# Designing a minibinder for a Natronorubrum DUF7344 protein

An arginine stands beside a leucine-rich helical surface on the target, a DUF7344 domain-containing protein from Natronorubrum. A 69-residue minibinder lies against that surface, mainly through its third helix. Every structure and outcome here is computed, and real binding may differ.

Target: MAHDKSDGSSTDGGCELLSSVDGGTETYRRLGLLLDVLSNCHRRFALYYLLEHEVATVEELTQYLLREYQERPSLEHGGGDFDAVHTALVHGTLPKLAGAGIVEYDTRSQMVRYRRCYTELPPLLAACATLEGVSVSVD

Starting binder: DFDDDFEYFYYEDEEFYFYAADGRRISRSRLYAIFDESQLRRLARAARTNPSRRRLFLALLRAALRILA

Folding the sequences together gives this model.
Amino acid sequence: MAHDKSDGSSTDGGCELLSSVDGGTETYRRLGLLLDVLSNCHRRFALYYLLEHEVATVEELTQYLLREYQERPSLEHGGGDFDAVHTALVHGTLPKLAGAGIVEYDTRSQMVRYRRCYTELPPLLAACATLEGVSVSVD
Amino acid sequence: DFDDDFEYFYYEDEEFYFYAADGRRISRSRLYAIFDESQLRRLARAARTNPSRRRLFLALLRAALRILA
Repeated sequence: MAHDKSDGSSTDGGCELLSSVDGGTETYRRLGLLLDVLSNCHRRFALYYLLEHEVATVEELTQYLLREYQERPSLEHGGGDFDAVHTALVHGTLPKLAGAGIVEYDTRSQMVRYRRCYTELPPLLAACATLEGVSVSVD
Repeated sequence: DFDDDFEYFYYEDEEFYFYAADGRRISRSRLYAIFDESQLRRLARAARTNPSRRRLFLALLRAALRILA
């Protein structure tokens, strides 16, 4: 299961430029974090949407996930109806992504914004998308 | 070249063995640089008994190793 992130990446006031890294050790650490993040189906599909649209409401993400899951009946996603997926996004998926610094999640407005903090994320997500038959644009 | 070769893995005697299609063994030191041991055990166990999880795990690992190259 995914590791629990409690700090650090959620306190960054803005993305640092990620192309300037401190050798291979930092890259390994980021890859480990991202592979953990991408092990969960709701997190992957939320990111498929956000990579293309950058900003979404929780409701928009919920509708997208339901639609994509309906198209993939063999996919093990653990979700159910709208309420189940919406609850998982609000209480699990989006807090986890925000804690990792991958999104900004405003719980009052229910708005989510993708942050381009990890140059490694788009190619990793593209590998997942290819496997899952999802069309995404990778920047 | 990991992206063309990475094919399957074993988990036996508390060790992970990852193999390319040509039979070449993949270095465990690179795996432990990315995953801690408990995470790798859990993912490998799930991947062994669930083909979908195995495919995802191998795809992610292949992509990560390509980034490191």

Each trial modifies the running best, initially the starting binder.

## Trial 1

Do alanine in place of Arg42 and aspartate in place of Leu60 make a better or worse binder? A far worse one, by prediction.

Arg42 has no lasting contact, but Leu60, in helix 3, nestles among target Leu35, Leu38, Leu124 and Cys128. The variant cannot be placed reliably, with burial of a charge the likely cause.

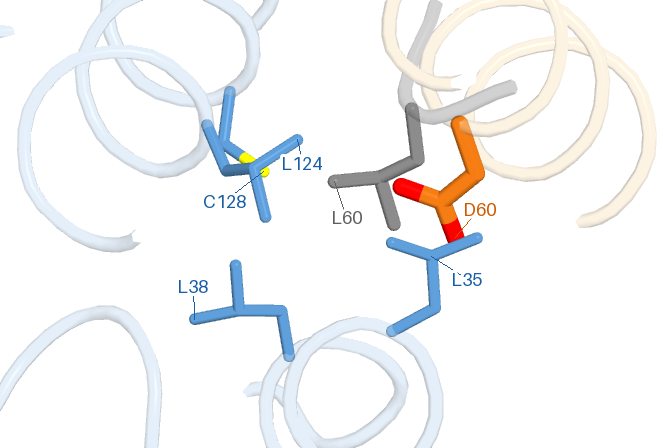
Aspartate (orange) in place of Leu60 (gray), overlaid on the earlier pose, with target Leu35, Leu38, Leu124 and Cys128 (blue). These views use one predicted model apiece and draw its polar contacts as dashes; the text follows the consensus of the predictions, so the two can differ.

## Trial 2

Where do methionine in place of Phe35, glycine in place of Ala59 and leucine in place of Ala64 belong: stronger, weaker or unchanged? Much weaker, as modelled.

Loop residue Phe35 meets target Leu35, Ala59 grazes target Ala127 and Leu131, and Ala64 fits against target Leu31 and Leu35. No dependable pose remains. Leucine may crowd the interface, or glycine may loosen helix 3.

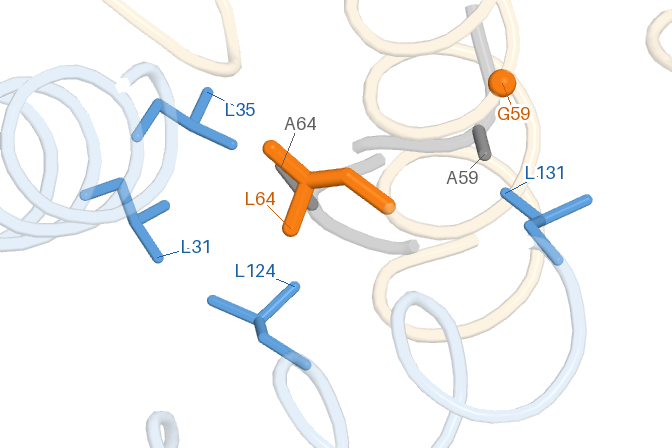
Leucine in place of Ala64 and glycine in place of Ala59, with target Leu31, Leu35, Leu124 and Leu131.

## Trial 3

Does alanine in place of Leu40 make the binder stickier? No, it is predicted to be about equally sticky.

Neither side chain at this helix 2 position keeps contact with the target. Leu40 stays.

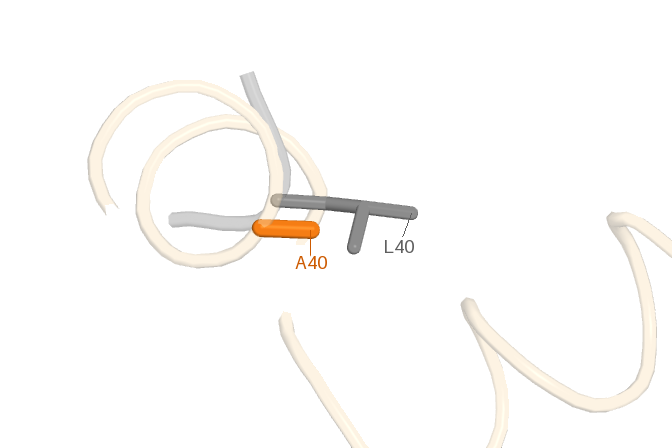
Alanine in place of Leu40, with no target residue nearby.

## Trial 4

Which way does affinity move with histidine in place of Asp36 and methionine in place of Ala59? Sharply downward, in the prediction.

The binder's loop residue Asp36 only brushes target His3, and Ala59 lies near target Ala127 and Leu131. The variant's placement is uncertain. Methionine may be too bulky, but neither replacement is tested alone.

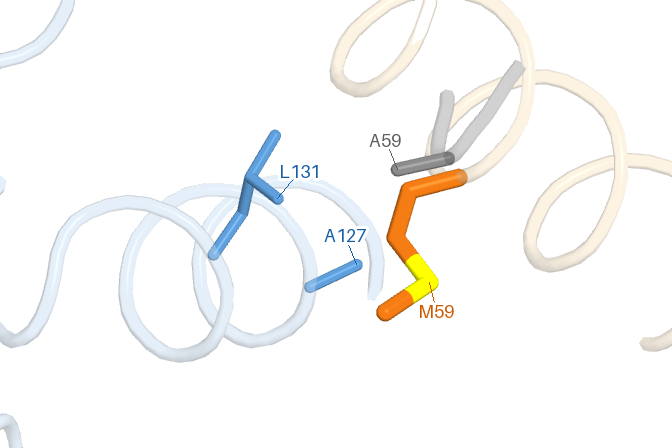
Methionine in place of Ala59, with target Ala127 and Leu131.

## Trial 5

Is threonine in place of Ile67 worth making? Probably not; binding is predicted to fall steeply.

Ile67, late in helix 3, rests against target Leu31, Glu120 and Leu124. Threonine yields no reliable pose, presumably because this smaller, polar side chain covers the leucines poorly.

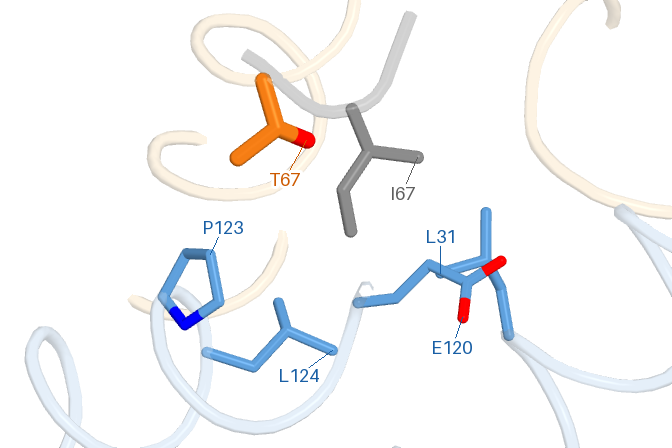
Threonine in place of Ile67, with target Leu31, Glu120, Pro123 and Leu124.

## Trial 6

Is the binder better or worse with asparagine in place of Ile34, glutamate in place of Arg42 and isoleucine in place of Leu68? Worse, by prediction.

Ile34 in helix 1 meets target Leu31, and Leu68 meets target Tyr28 and Leu31. Their replacements only skim this area, while position 42 stays unengaged. The binder shifts and gains contacts elsewhere, apparently too little to offset the looser hydrophobic fit.

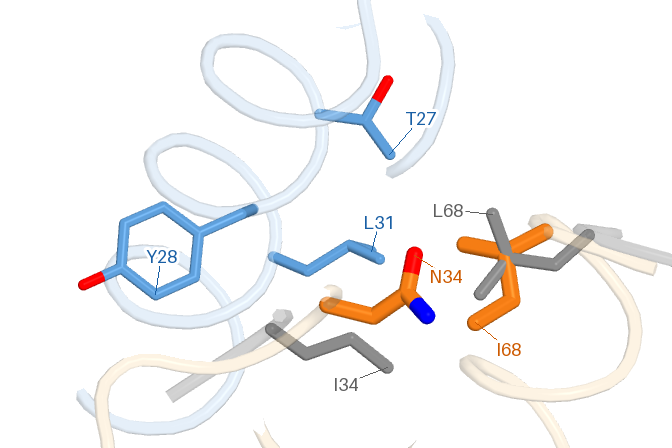
Asparagine in place of Ile34 and isoleucine in place of Leu68, with target Thr27, Tyr28 and Leu31, the old binder overlaid on the new pose.

## Trial 7

Does leucine in place of Gln39 count as stronger, weaker or unchanged? Much stronger, as modelled.

Gln39, in helix 2, only grazes target His3, Gly32 and Asp36. Leucine settles against Gly32 and Asp36, plausibly covering the surface that glycine leaves exposed. Binder Ile34 takes over target Tyr28 from Ala33, Phe35 gains target Leu31, and Leu43 gains target Leu35. This becomes the running best.

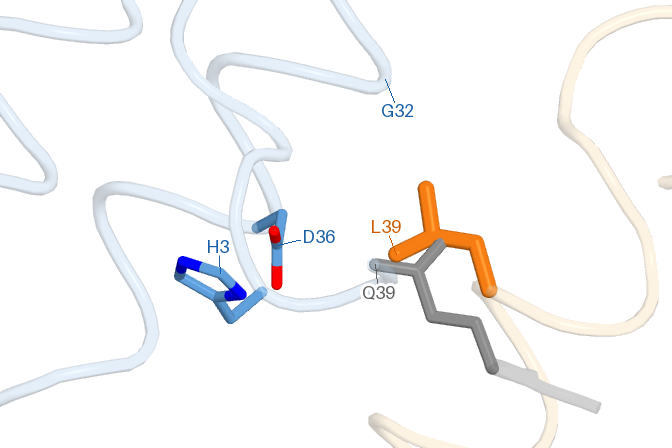
Leucine in place of Gln39, with target His3, Gly32 and Asp36.

## Trial 8

Is the binder stickier with glutamine in place of Leu56? No, it is predicted to be far less sticky.

Leu56, in helix 3, lies against target Arg44, Cys128 and Leu131. With glutamine, no trustworthy pose emerges, suggesting that this niche needs a nonpolar occupant despite the neighbouring charge.

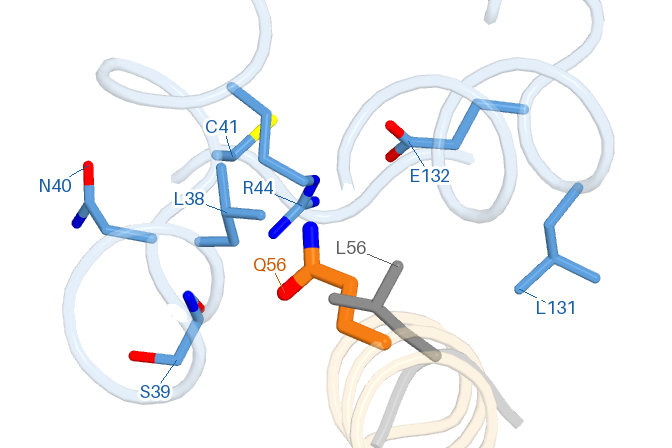
Glutamine in place of Leu56, overlaid on the earlier pose, with target residues including Arg44, Leu131 and Glu132.

## Trial 9

Where does affinity go with tyrosine in place of Asp4, glutamate in place of Tyr10 and glutamate in place of Arg53? Upward, in the prediction.

Positions 4 and 10 stay off the interface. Position 53, in helix 3, trades a salt bridge with target Glu76 for one with target Arg44. Binder Phe35 also gains target Gly32, and Leu56 gains target Glu132. The new charge pair may help, though it is not isolated. All three replacements join the running best.

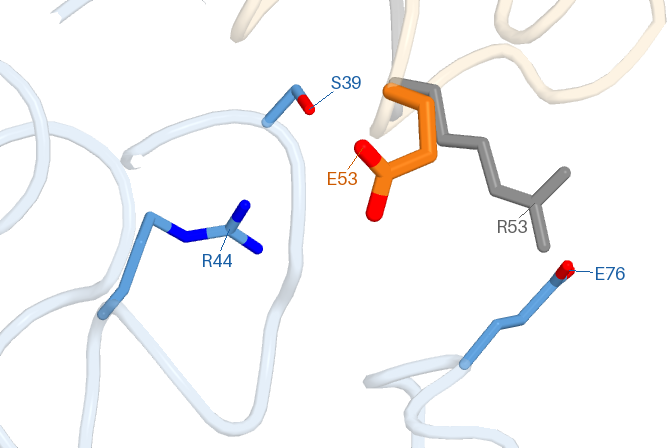
Glutamate in place of Arg53, with target Ser39, Arg44 and Glu76.

## Trial 10

Are alanine in place of Asn50 and arginine in place of Ile67 worthwhile? Probably not; a large loss of binding is predicted.

Loop residue Asn50 hydrogen-bonds to target Glu76, which alanine merely touches. Arg67 keeps target Glu120 but exchanges Leu124 for Pro123. Either the missing hydrogen bond or poorer hydrophobic cover could be responsible.

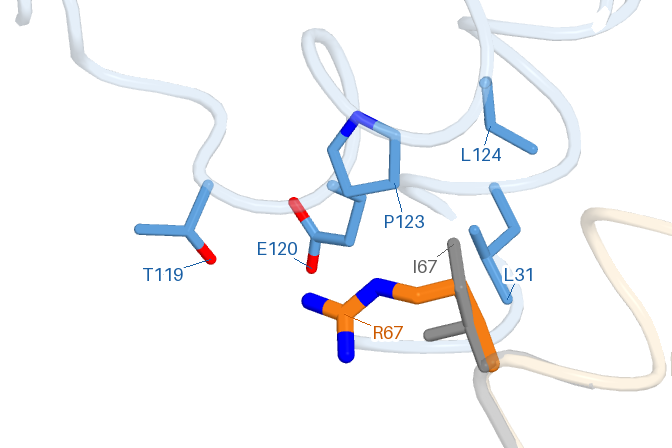
Arginine in place of Ile67, with target Leu31, Glu120, Pro123 and Leu124.

## Trial 11

Do phenylalanine in place of Leu43, threonine in place of Leu61 and glycine in place of Ala63 give a better or worse binder? A far worse one, by prediction.

Position 43, in helix 2, leaves target Leu35 and Asp36 for Ser39. Positions 61 and 63 lose faint contacts with target Leu35 and Ala127, respectively. Despite gains elsewhere, the Glu53 salt bridge and some Phe35 contacts disappear. The ring may fit badly, or helix 3 may be destabilized.

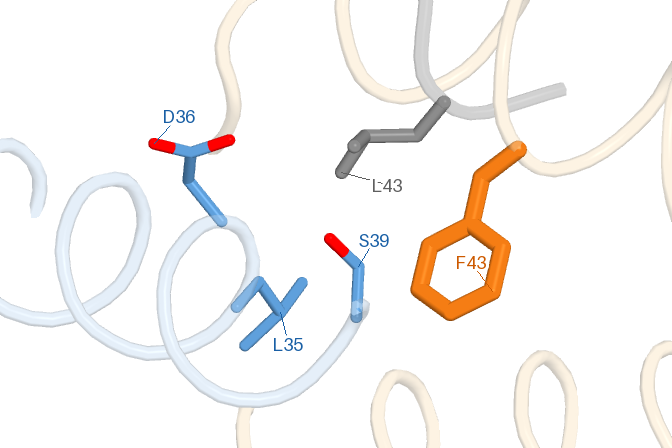
Phenylalanine in place of Leu43, with target Leu35, Asp36 and Ser39.

## Trial 12

Stronger, weaker or unchanged: which describes tyrosine in place of Arg30 with arginine in place of Leu65? Stronger, as modelled.

Neither position, in helices 1 and 3, holds a target contact before or after. Binder Ile67 regains target Leu31 while Phe35 loses target Gly32, which does not clearly explain the gain. Both replacements enter the running best.

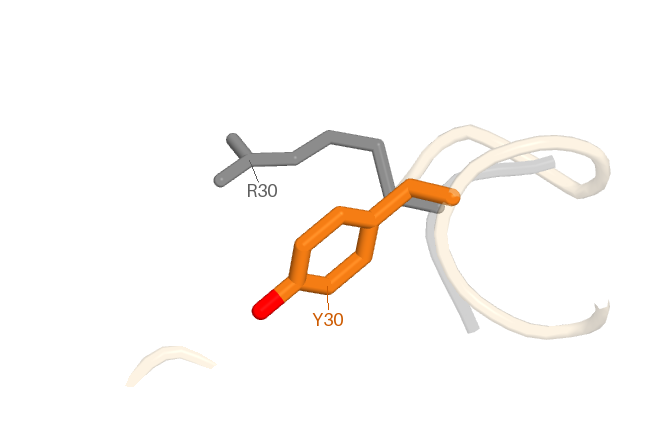
Tyrosine in place of Arg30, with no target residue nearby.

## Trial 13

Does tyrosine in place of Glu53 add stickiness? No, the binder is predicted to be much less sticky.

Tyrosine leans on target Ser39 and forfeits the salt bridge with Arg44. Binder Asn50 loses its hydrogen bond, Ile34 loses target Tyr28, and Leu56 takes over target Leu131 from Ala59. A neutral ring seems a poor substitute for a charge pair.

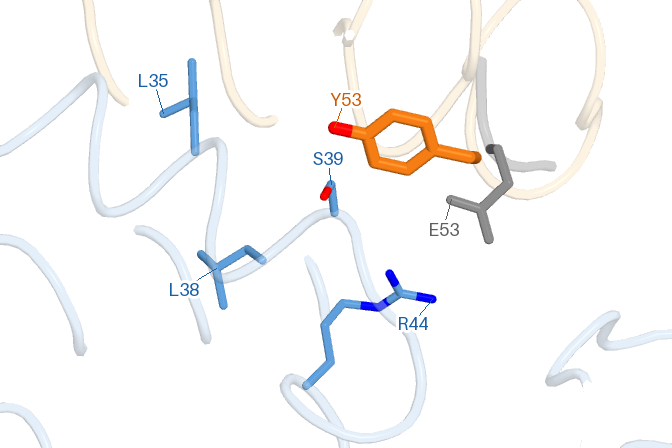
Tyrosine in place of Glu53, with target Leu35, Leu38, Ser39 and Arg44.

## Trial 14

In which direction do aspartate in place of Tyr32 and glycine in place of Asp36 take affinity? Far downward, in the prediction.

Neither binder position has a lasting target contact, before or after. Yet Leu43 loses target Leu35 and Asp36, and the Glu53 salt bridge breaks. The effect looks indirect, perhaps through helix 1 and the loop that positions helix 2.

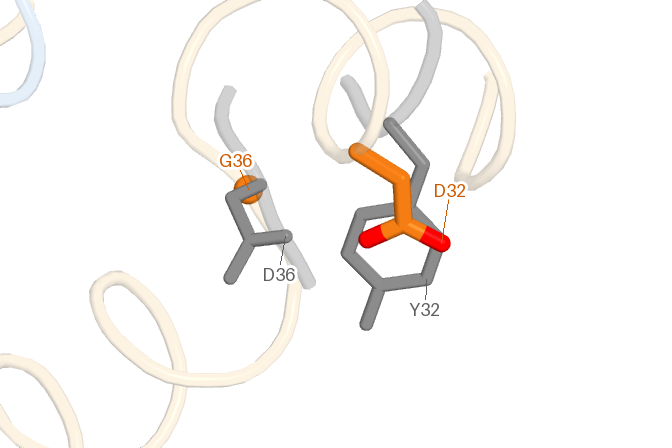
Aspartate in place of Tyr32 and glycine in place of Asp36, with no target residue nearby.

## Trial 15

Is histidine in place of Leu43 worth having? Probably not; predicted binding drops sharply.

Histidine keeps target Asp36 but trades Leu35 for Ser39. Binder Glu53 loses its salt bridge, and Leu56 loses target Glu132. Phenylalanine also gives up Leu35, suggesting that rings fit here less well than leucine.

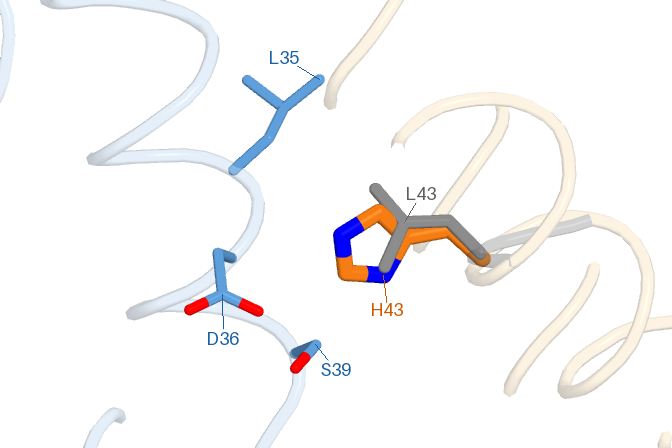
Histidine in place of Leu43, with target Leu35, Asp36 and Ser39, the old binder overlaid on the new pose.

## Trial 16

Is the binder better or worse with isoleucine in place of Phe18, proline in place of Arg25 and arginine in place of Thr49? Worse, by prediction.

These strand and loop positions start without lasting target contacts. Arg49 just brushes target Glu76, and binder Leu43 loses target Asp36. These small changes leave the cause unclear.

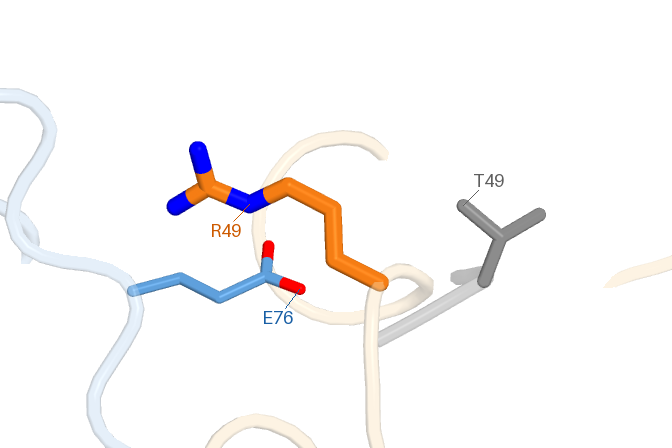
Arginine in place of Thr49, with target Glu76.

## The resulting design

The best design comes from trial 12 and carries Tyr4, Glu10, Tyr30, Leu39, Glu53 and Arg65. It has a confidently modelled interface and is predicted to bind far better than the start.

Final binder: DFDYDFEYFEYEDEEFYFYAADGRRISRSYLYAIFDESLLRRLARAARTNPSERRLFLALLRAARRILA

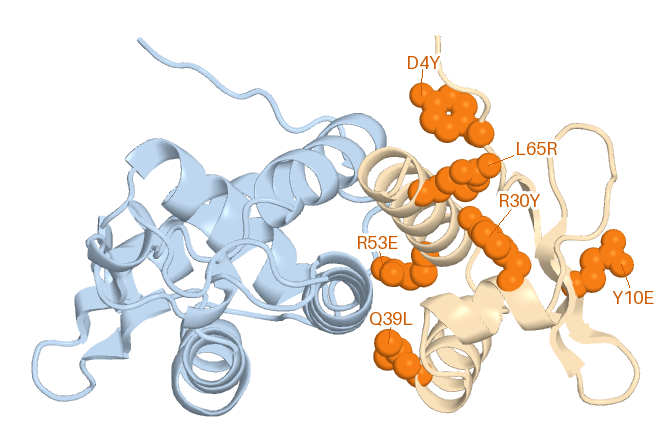
The final complex, with the target pale blue, the binder pale orange and changed side chains as orange spheres.

## What this target wants

The predictions favor a hydrophobic face on helix 3: binder Leu56 by target Arg44 and Cys128, Leu60 among the target's central leucines, Ile67 over Leu31 and Leu124, and Leu68 by Tyr28. Small alanines at 59 and 64 complete it. Binder Ile34, Phe35, Leu39 and Leu43 extend the cover along the target helix from Tyr28 to Asp36, with Leu39 the clearest single gain.

Around this core, the favored design pairs binder Glu53 with target Arg44, Arg42 with target Asp36, and Asn50 with target Glu76.

The predictions argue against polar replacements at 56 and 67, rings at 43 and tyrosine at 53. Combined trials also suggest avoiding charge at 60, bulk at 59 or 64, and glycine in helix 3 or at binder position 36.